Researcher: The target is a hotdog fold thioesterase from Alphaproteobacteria. The site spans a strand, a neighbouring helix and nearby loops, and the design is a 93-residue minibinder.

Target sequence: MSRIADGRFPQPPMAGMLGFHLVEVGYGTALFEGVAGPAHLNALGGVHGGFALALVDSACGCAGHSTLAAGEAYTTVETKANLTRPIPTDGTPVQCTGTVVTRGRKLIVVEAKLTLPDGKVAAVGTSTLIVL

Starting binder: SLSEEERERRLNFMLSVLSAYLASSGDAEYMFRVLERSAKRNGIDYEEFLEDTSSEELYAVIDRLEESGQFSAEQVEALKKSAFVKELAKKLN

A model of the two together, with the target as the first chain:
């Protein structure tokens, strides 16, 4: 059914709005790719930290979700990112991997790494998920 | 032919990809590349997956997303109507 036909306009997906997308998902892993541009700049001319944080959050959430049994759900308790290098705005893609470190009964701890094409790290992060 | 354990792994694999699709953006053609890459990552032969999985199993997995409480009924309905799911259902029979 068309969302326009029922009088509601779909909100743009945050990933699409922010310019990143899923590349692959494994068991306990996920890979996202994103491209920053002029719309991502902060007032000082660097890429807004929110871009990196959203990539980390998405990669970690997806990685953690991939370890859930059918019928389980999760919620994110914490996502943190440390920005370690500038992210380019010239069309150069960056990649973010999420990897589950601990998959307990109730708690999932996930780490993430955001890398430039030359392999240098631009951000590192963690996320804590709770199985509902 | 597939064991019960292997069939369950394939159903969980589909659940993972569909959940990731709801958490990201992409057109249907791109999502088929994601599906194929993810199958390889999970040790699943993609062509065998397409041959051995029914559209009924696909829609049953999608209903499991709503039952989990992770996604709203609106999100699940949108997924069922998406070009990705419709095209995948055609490939599965």
């Amino acid at each position: 059914m068309s969302r326009i036909a029922d009088g509601r306009f779909p909100q743009p997906p945050m990933a699409g709005m922010l310019g990143f997308h899923l590349v692959e998902v494994g068991y306990g892993t996920a890979l996202f790719e994103g491209v920053a541009g002029p719309a991502h700049l902060n007032a000082l001319g660097g890429v807004h930290g929110g871009f990196a944080l959203a990539l980390v959050d998405s990669a970690c959430g997806c990685a953690g979700h991939s370890t859930l049994a059918a019928g389980e759900a999760y919620t994110t308790v914490e996502t943190k990112a440390n920005l370690t290098r500038p992210i380019p705005t010239d069309g150069t893609p960056v990649q973010c991997t999420g990897t589950v470190v601990t998959r307990g009964r109730k708690l999932i701890v996930v780490e993430a790494k955001l890398t430039l094409p030359d392999g240098k790290v631009a951000a590192v992060g963690t996320s804590t998920l709770i199985v509902l | 032919s597939l064991s019960e354990e292997e069939r369950e792994r394939r159903l969980n694999f589909m659940l993972s990809v569909l959940s990731a699709y709801l958490a990201s953006s992409g057109d249907a053609e791109y999502m088929f590349r994601v599906l194929e890459r993810s199958a390889k990552r999970n040790g699943i032969d993609y062509e065998e997956f397409l041959e051995d999985t029914s559209s009924e199993e696909l829609y049953a997995v999608i209903d499991r997303l709503e039952e989990s409480g992770q996604f709203s009924a609106e999100q699940v309905e949108a997924l069922k109507k998406s070009a990705f799911v419709k095209e995948l259902a055609k490939k599965l029979n």

Modeller: Every structure and every effect on binding here is computed, not measured. At the start, binder helix 2 follows the target strand from H21 to V25, while helix 1 lies against target H65 and S66. Each mutant is compared with the baseline, the best design so far. Residues belong to the binder unless assigned to the target.

Researcher: What does L15I+Q70V do?

Modeller: The modelled interface deteriorates. L15 rests against target A70, and loop residue Q70 hydrogen-bonds to the backbone of target Y74. A valine side chain cannot make that bond, but the mutant has no reliable pose, and either mutation could be responsible.

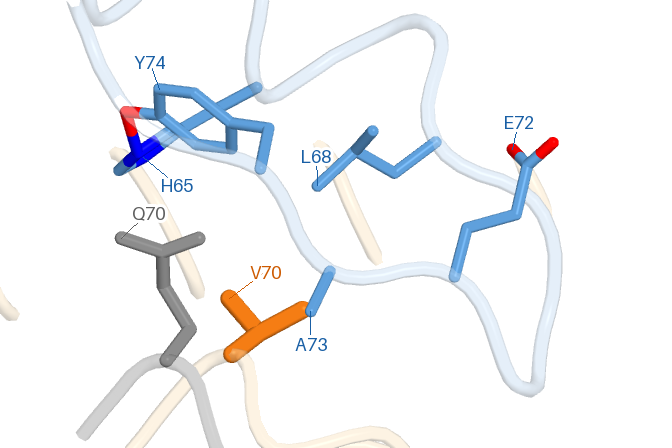
Q70V, with the old side chain gray, the new one orange, and target H65, E72 and Y74 blue. In every panel, a dashed line is a polar contact in that particular model; the discussion ignores those that don't recur across predictions.

Researcher: And L15M+S25H+R41Q+R64V?

Modeller: It scores below the baseline, with uncertain placement. Originally, L15 and R64 touch target A70, S25 only grazes the surface, and R41 forms a salt bridge with target E24. Neutral glutamine gives up that charge pairing, which may contribute.

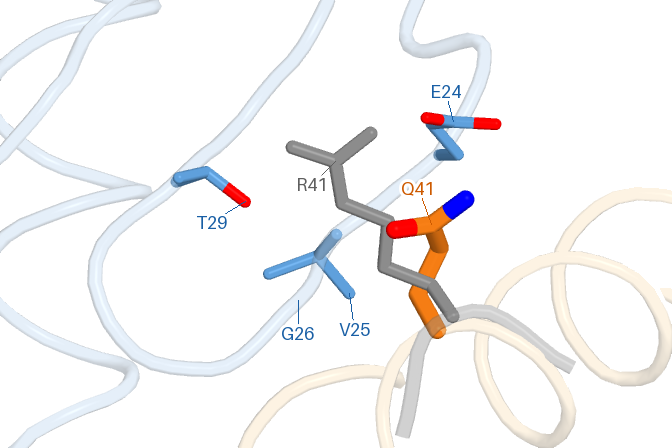
R41Q beside target E24, V25 and G26.

Researcher: How does V34F+R41G fare?

Modeller: The modelled interaction gets much weaker, and no dependable pose emerges. V34 sits against target L22 and V23, where phenylalanine may be too bulky. Glycine removes the charge at 41 and could also loosen helix 2.

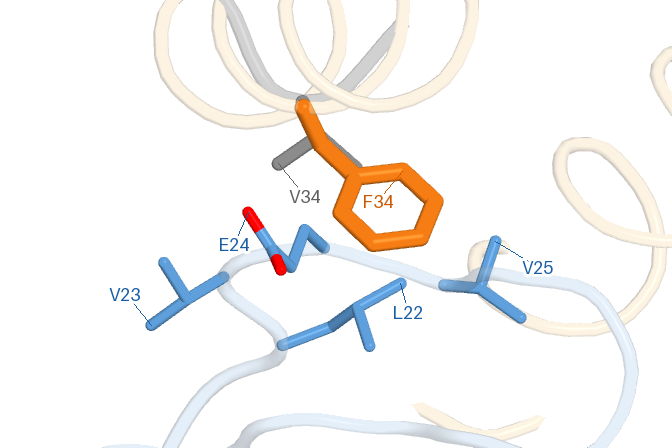
V34F laid onto the baseline pose, near target L22 and V23.

Researcher: What about Y30V+R37M+N42Q+S68T?

Modeller: It scores far below the baseline and cannot be placed reliably. Y30 and N42 normally hydrogen-bond to the target backbone at L22 and V25, respectively. R37 touches target V23, and S68 meets target G71 and E72. Disturbed contacts along the strand are a plausible cause.

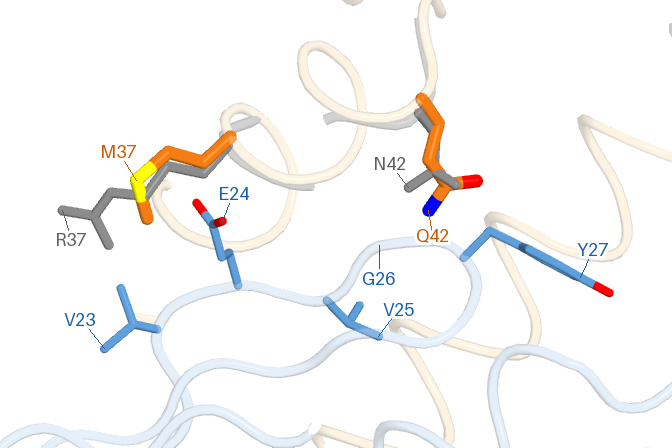
R37M+N42Q laid onto the baseline pose, along target V23 to Y27.

Researcher: What happens with Y21E+R41K?

Modeller: The modelled interface improves, making this the baseline. The pose shifts, and K41 keeps the salt bridge to target E24 while touching target V25 as well as G26. Position 21, in helix 1, has no consistent contact before or after, though its contribution cannot be separated from lysine's.

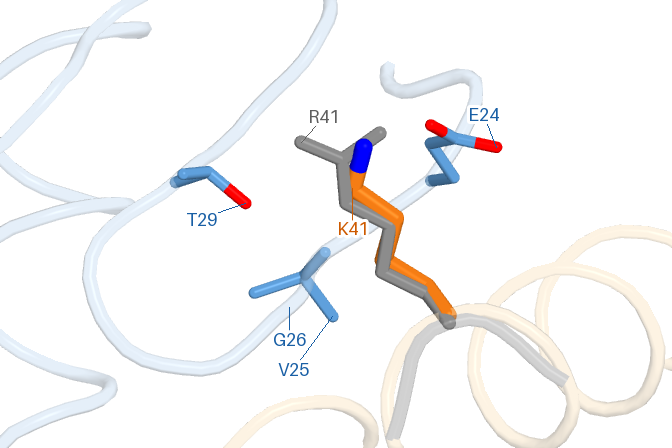
R41K beside target E24, V25 and G26.

Researcher: And L11M+V34I?

Modeller: The modelled interface deteriorates sharply, leaving no trustworthy pose. L11 only brushes target A70, whereas V34 lies against target L22 and V23. That spot may not tolerate even isoleucine's small extra bulk, although methionine could also matter.

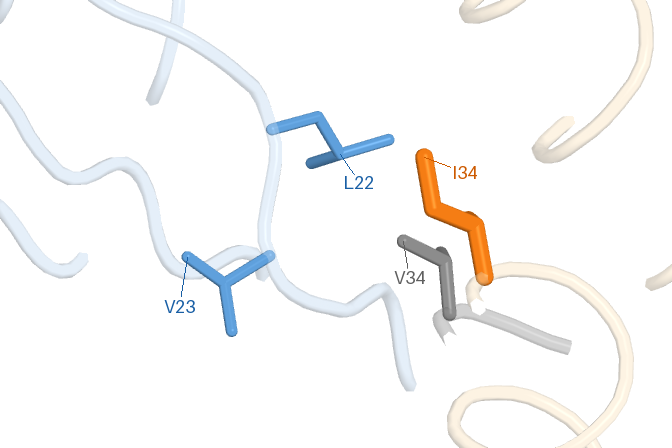
V34I beside target L22 and V23.

Researcher: What does L22G+E87A do?

Modeller: It scores above the baseline and replaces it. Neither position, in helices 1 and 6, holds a target contact before or after, so direct contacts don't explain the gain. The binder shifts: E21 reaches target A15, R37 meets target E24, and Q70 trades its bond to target Y74 for one to target H65.

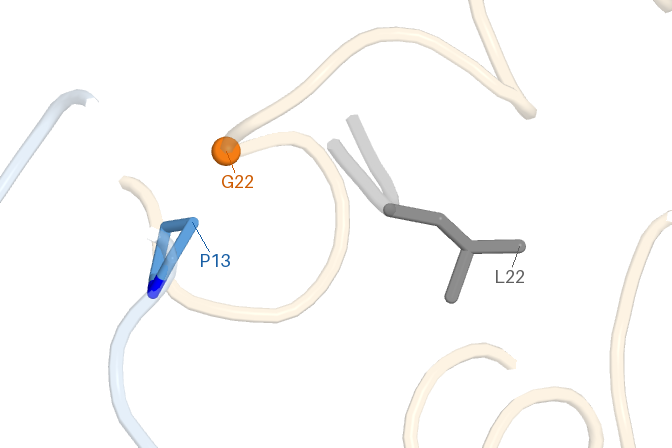
L22G near target P13, with the old binder laid onto the new pose.

Researcher: How about L11I+S16G+V34P+Q70D?

Modeller: The modelled interaction gets much weaker, with no clear pose. All four positions touch the target in the baseline: L11 at target A70, S16 at target V25 and S66, V34 on the strand, and Q70 around target H65. Proline and glycine tend to destabilize helices, so both main contact helices may suffer.

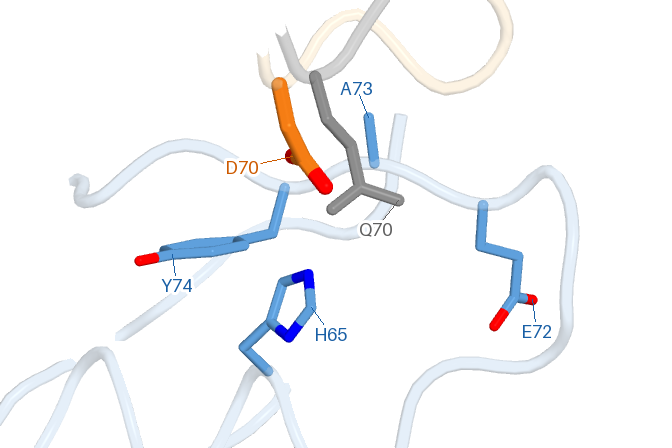
Q70D laid onto the baseline pose, near target H65, E72 and A73.

Researcher: And E21Y+V34K?

Modeller: This scores far below the baseline, and its placement is unreliable. E21 now hydrogen-bonds to target S58, which restoring tyrosine could disrupt. Lysine at 34 would put a charge against the hydrophobic target residues L22 and V23.

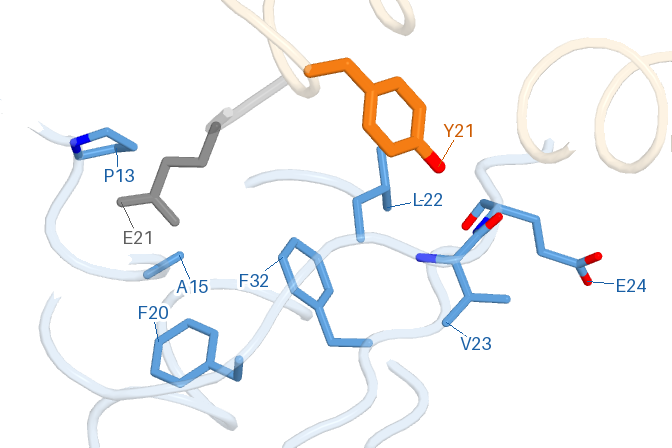
E21Y laid onto the baseline pose, near target A15, L22 and F32.

Researcher: What comes of E21T+S38V?

Modeller: The modelled interface deteriorates greatly, without a settled pose. Threonine may be too short to replace E21 against target A15 and S58. In helix 2, S38 hydrogen-bonds to the backbone of target V25, and valine lacks the hydroxyl for that.

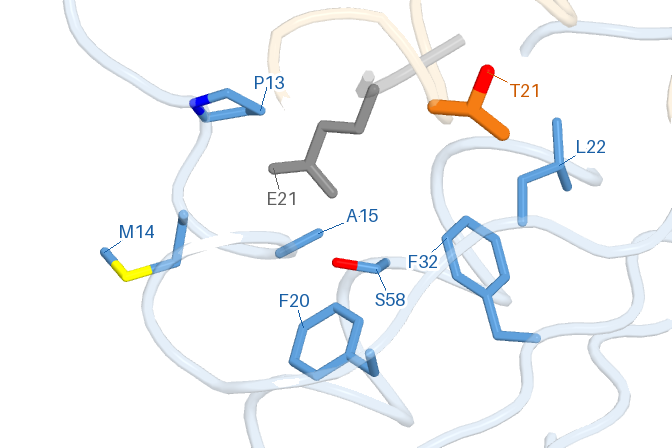
E21T laid onto the baseline pose, near target A15, F32 and S58.

Researcher: What about S16I+S68D?

Modeller: The modelled interaction gets stronger, and both mutations carry forward. I16 keeps serine's contacts with target V25 and S66 and adds target H65, while A20 meets target L22. In helix 4, D68 leaves target G71 and only skims target E72 and A73. The larger nonpolar surface at 16 may explain the gain, but it isn't tested alone.

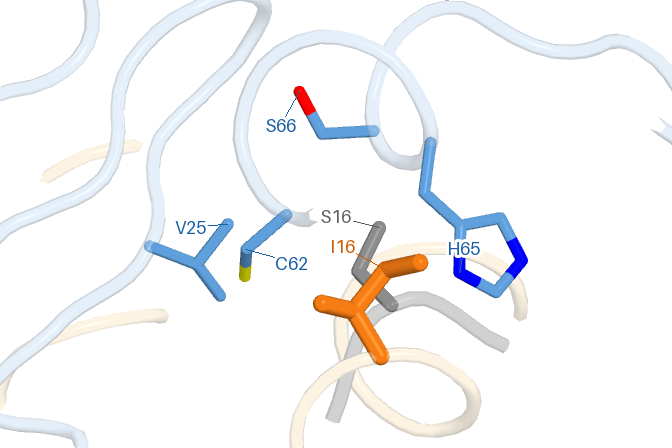
S16I beside target V25, H65 and S66.

Researcher: And L18I?

Modeller: It scores about level with the baseline, so leucine stays. Neither side chain at this helix 1 position makes a lasting target contact, which fits a neutral swap.

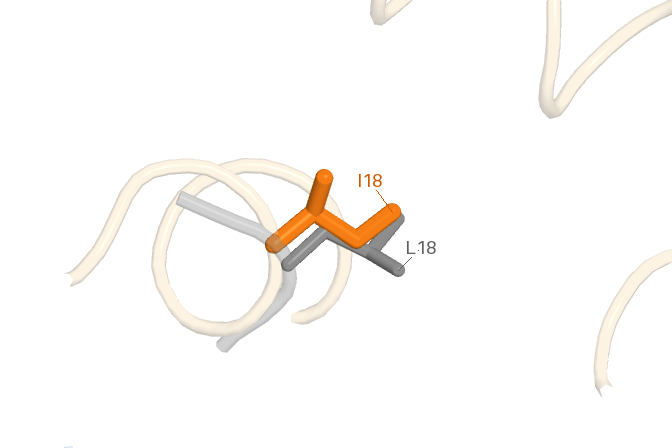
L18I, with no target residue close enough to draw.

Researcher: What does F13N do?

Modeller: The modelled interface improves, giving a new baseline. Phenylalanine hardly reaches target V25, whereas asparagine hydrogen-bonds to the backbone of target S66 and L68. A small amide probably suits the backbone groups exposed where that helix ends. As the pose shifts, R9 bonds to the backbone of target T67 and R10 meets target Y27. The gain comes despite R9 approaching the like-charged target R103 and I16 leaving target V25 and S66.

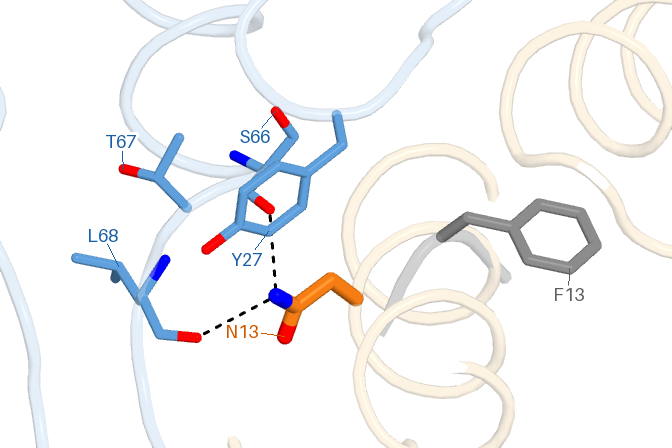
F13N beside target Y27, S66, T67 and L68.

Researcher: How does E4R+I16V+L18R+E21L fare?

Modeller: It scores far below the baseline, with no convincing pose. E4 has no regular contact, but I16 touches target H65, L18 now meets target V25, and E21 lies against target L22 and C62. Placing arginine's charge against a valine is one possible cost, and reshaping the packing at 16 and 21 is another.

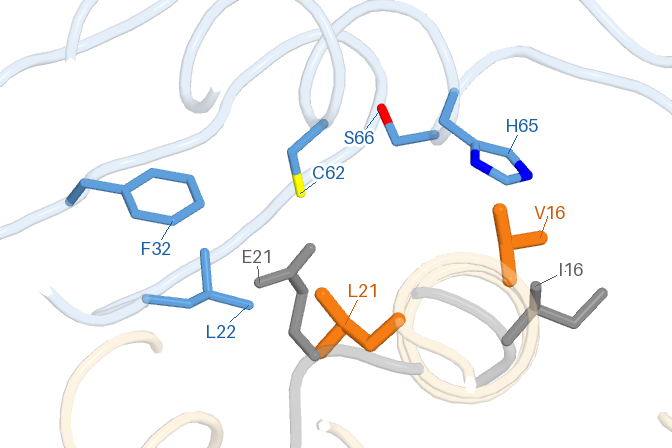
I16V+E21L near target L22, F32, C62 and H65.

Researcher: And R10S+E21D+S24T+K41R?

Modeller: The modelled interaction gets far weaker, and the pose is uncertain. Shortening R10 and E21 could cost their packing against target Y27 and L22, respectively, while threonine adds a branch beside target P13. Arginine at 41 pairs with target E24 in the starting design, so it is a less obvious suspect.

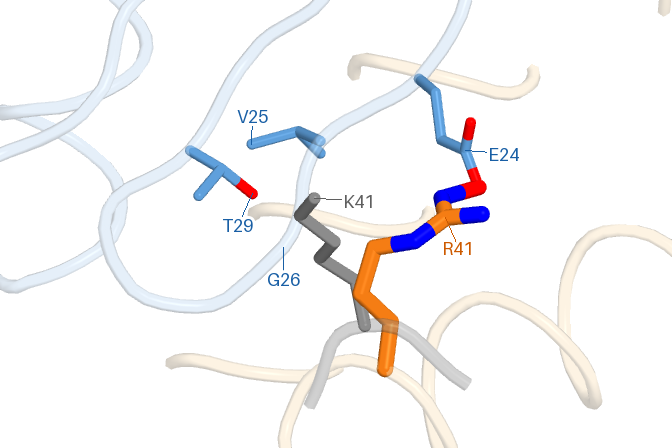
K41R beside target E24, V25 and G26.

Researcher: What happens with L18I+R33K+V61L+L79M?

Modeller: It scores above the baseline, and all four are kept. I18 touches target V25 just as leucine does, and the others, in helices 2, 4 and 5, have no stable target contact. Q70 gains packing against target H65, but the cause of the improvement is unclear. L18I alone is neutral in the earlier pose, so it cannot simply take the credit.

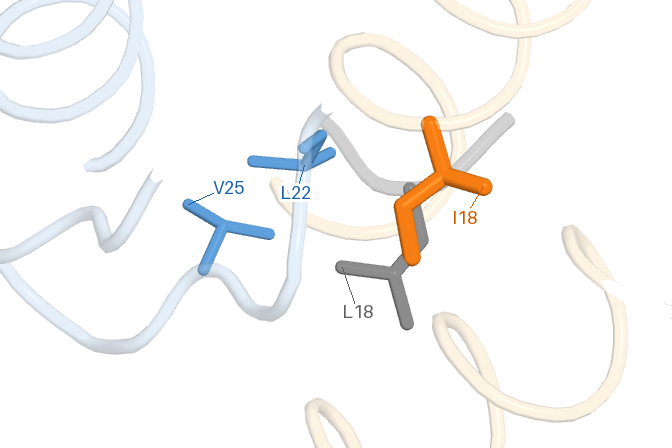
L18I beside target L22 and V25.

Researcher: How about E21D+Q70N?

Modeller: The modelled interface deteriorates sharply. Each side chain keeps its chemistry but loses a methylene. D21 no longer reaches target L22, F32 and C62. N70 bonds to the backbone of target E72 and Y74 but leaves target H65. The binder also shifts, and R9 loses its backbone bonds. Reach seems to matter at one or both positions.

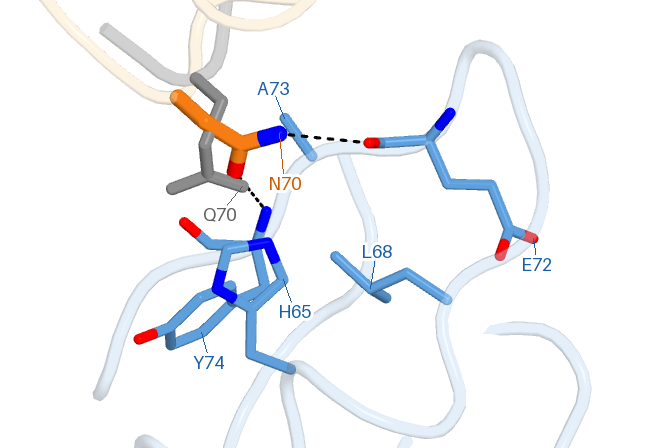
Q70N beside target H65, E72, A73 and Y74.

Researcher: And N42Q by itself?

Modeller: The modelled interaction gets weaker. N42 hydrogen-bonds to the backbone of target V25 and Y27, and glutamine keeps only the former. Further away, Q70 rearranges and loses its bond to target Y74. The shorter amide at 42 apparently fits the backbone spacing better.

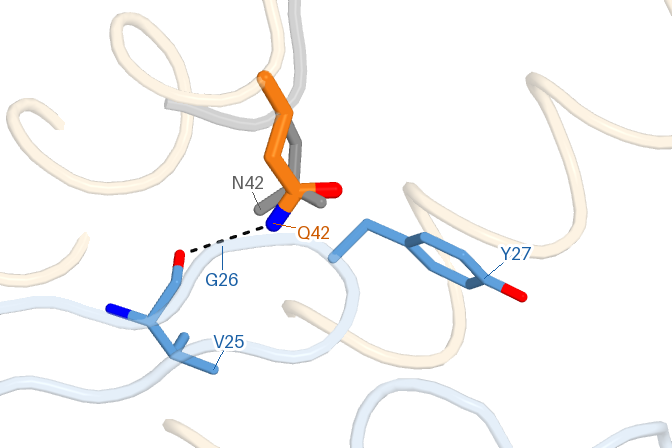
N42Q beside target V25, G26 and Y27.

Researcher: What does E6Q+G26N do?

Modeller: It scores far below the baseline. E6 in helix 1 and G26 in the following loop lose only glancing contacts with target Y27 and D6, which hardly explains the drop. The pose shifts, however, pulling R9 from target T67 and R10 from target Y27. Perhaps the loop needs glycine's flexibility.

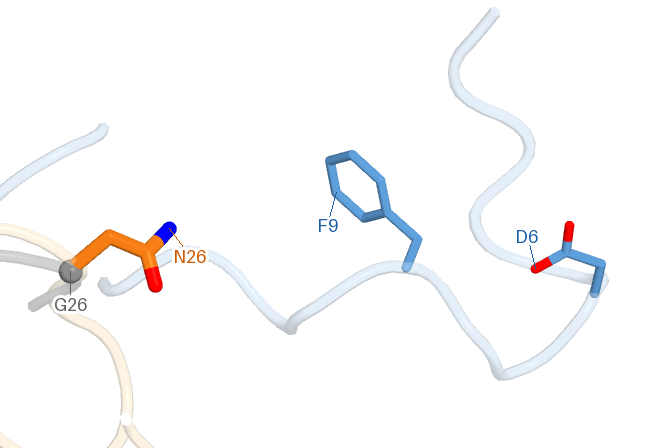
G26N near target D6 and F9.

Researcher: Which design is best overall?

Modeller: The one carrying F13N+S16I+L18I+Y21E+L22G+R33K+R41K+V61L+S68D+L79M+E87A. It scores far above the start, with a confidently predicted interface.

Final binder: SLSEEERERRLNNMLIVISAEGASSGDAEYMFKVLERSAKKNGIDYEEFLEDTSSEELYALIDRLEEDGQFSAEQVEAMKKSAFVKALAKKLN

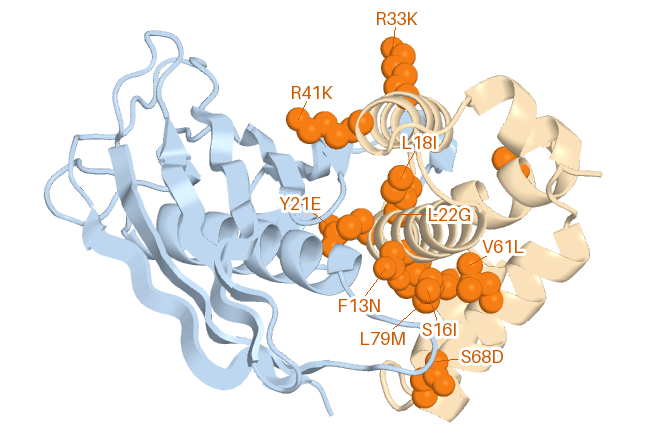
The final complex, with the target pale blue, the binder pale orange, and side chains that differ from the start as orange spheres.

Researcher: What does this target want from a binder?

Modeller: The predictions favor hydrogen bonds to its backbone around compact nonpolar packing. In helix 2, Y30, R37, S38 and N42 supply those bonds, V34 fits against the strand, and K41 pairs with target E24. In helix 1, they favor a small amide at 13, supported by R9, with aliphatic side chains at 16 to 18 and glutamate's reach at 21. Glutamine at 70 spans target H65 and the backbone of target Y74.

The asparagines at 13 and 42 have the clearest support, since single mutations test them. Mutants with several changes suggest, less directly, avoiding extra bulk, charge or proline at 34, loss of the hydroxyl at 38 or the charge at 41, and shorter side chains at 21 and 70.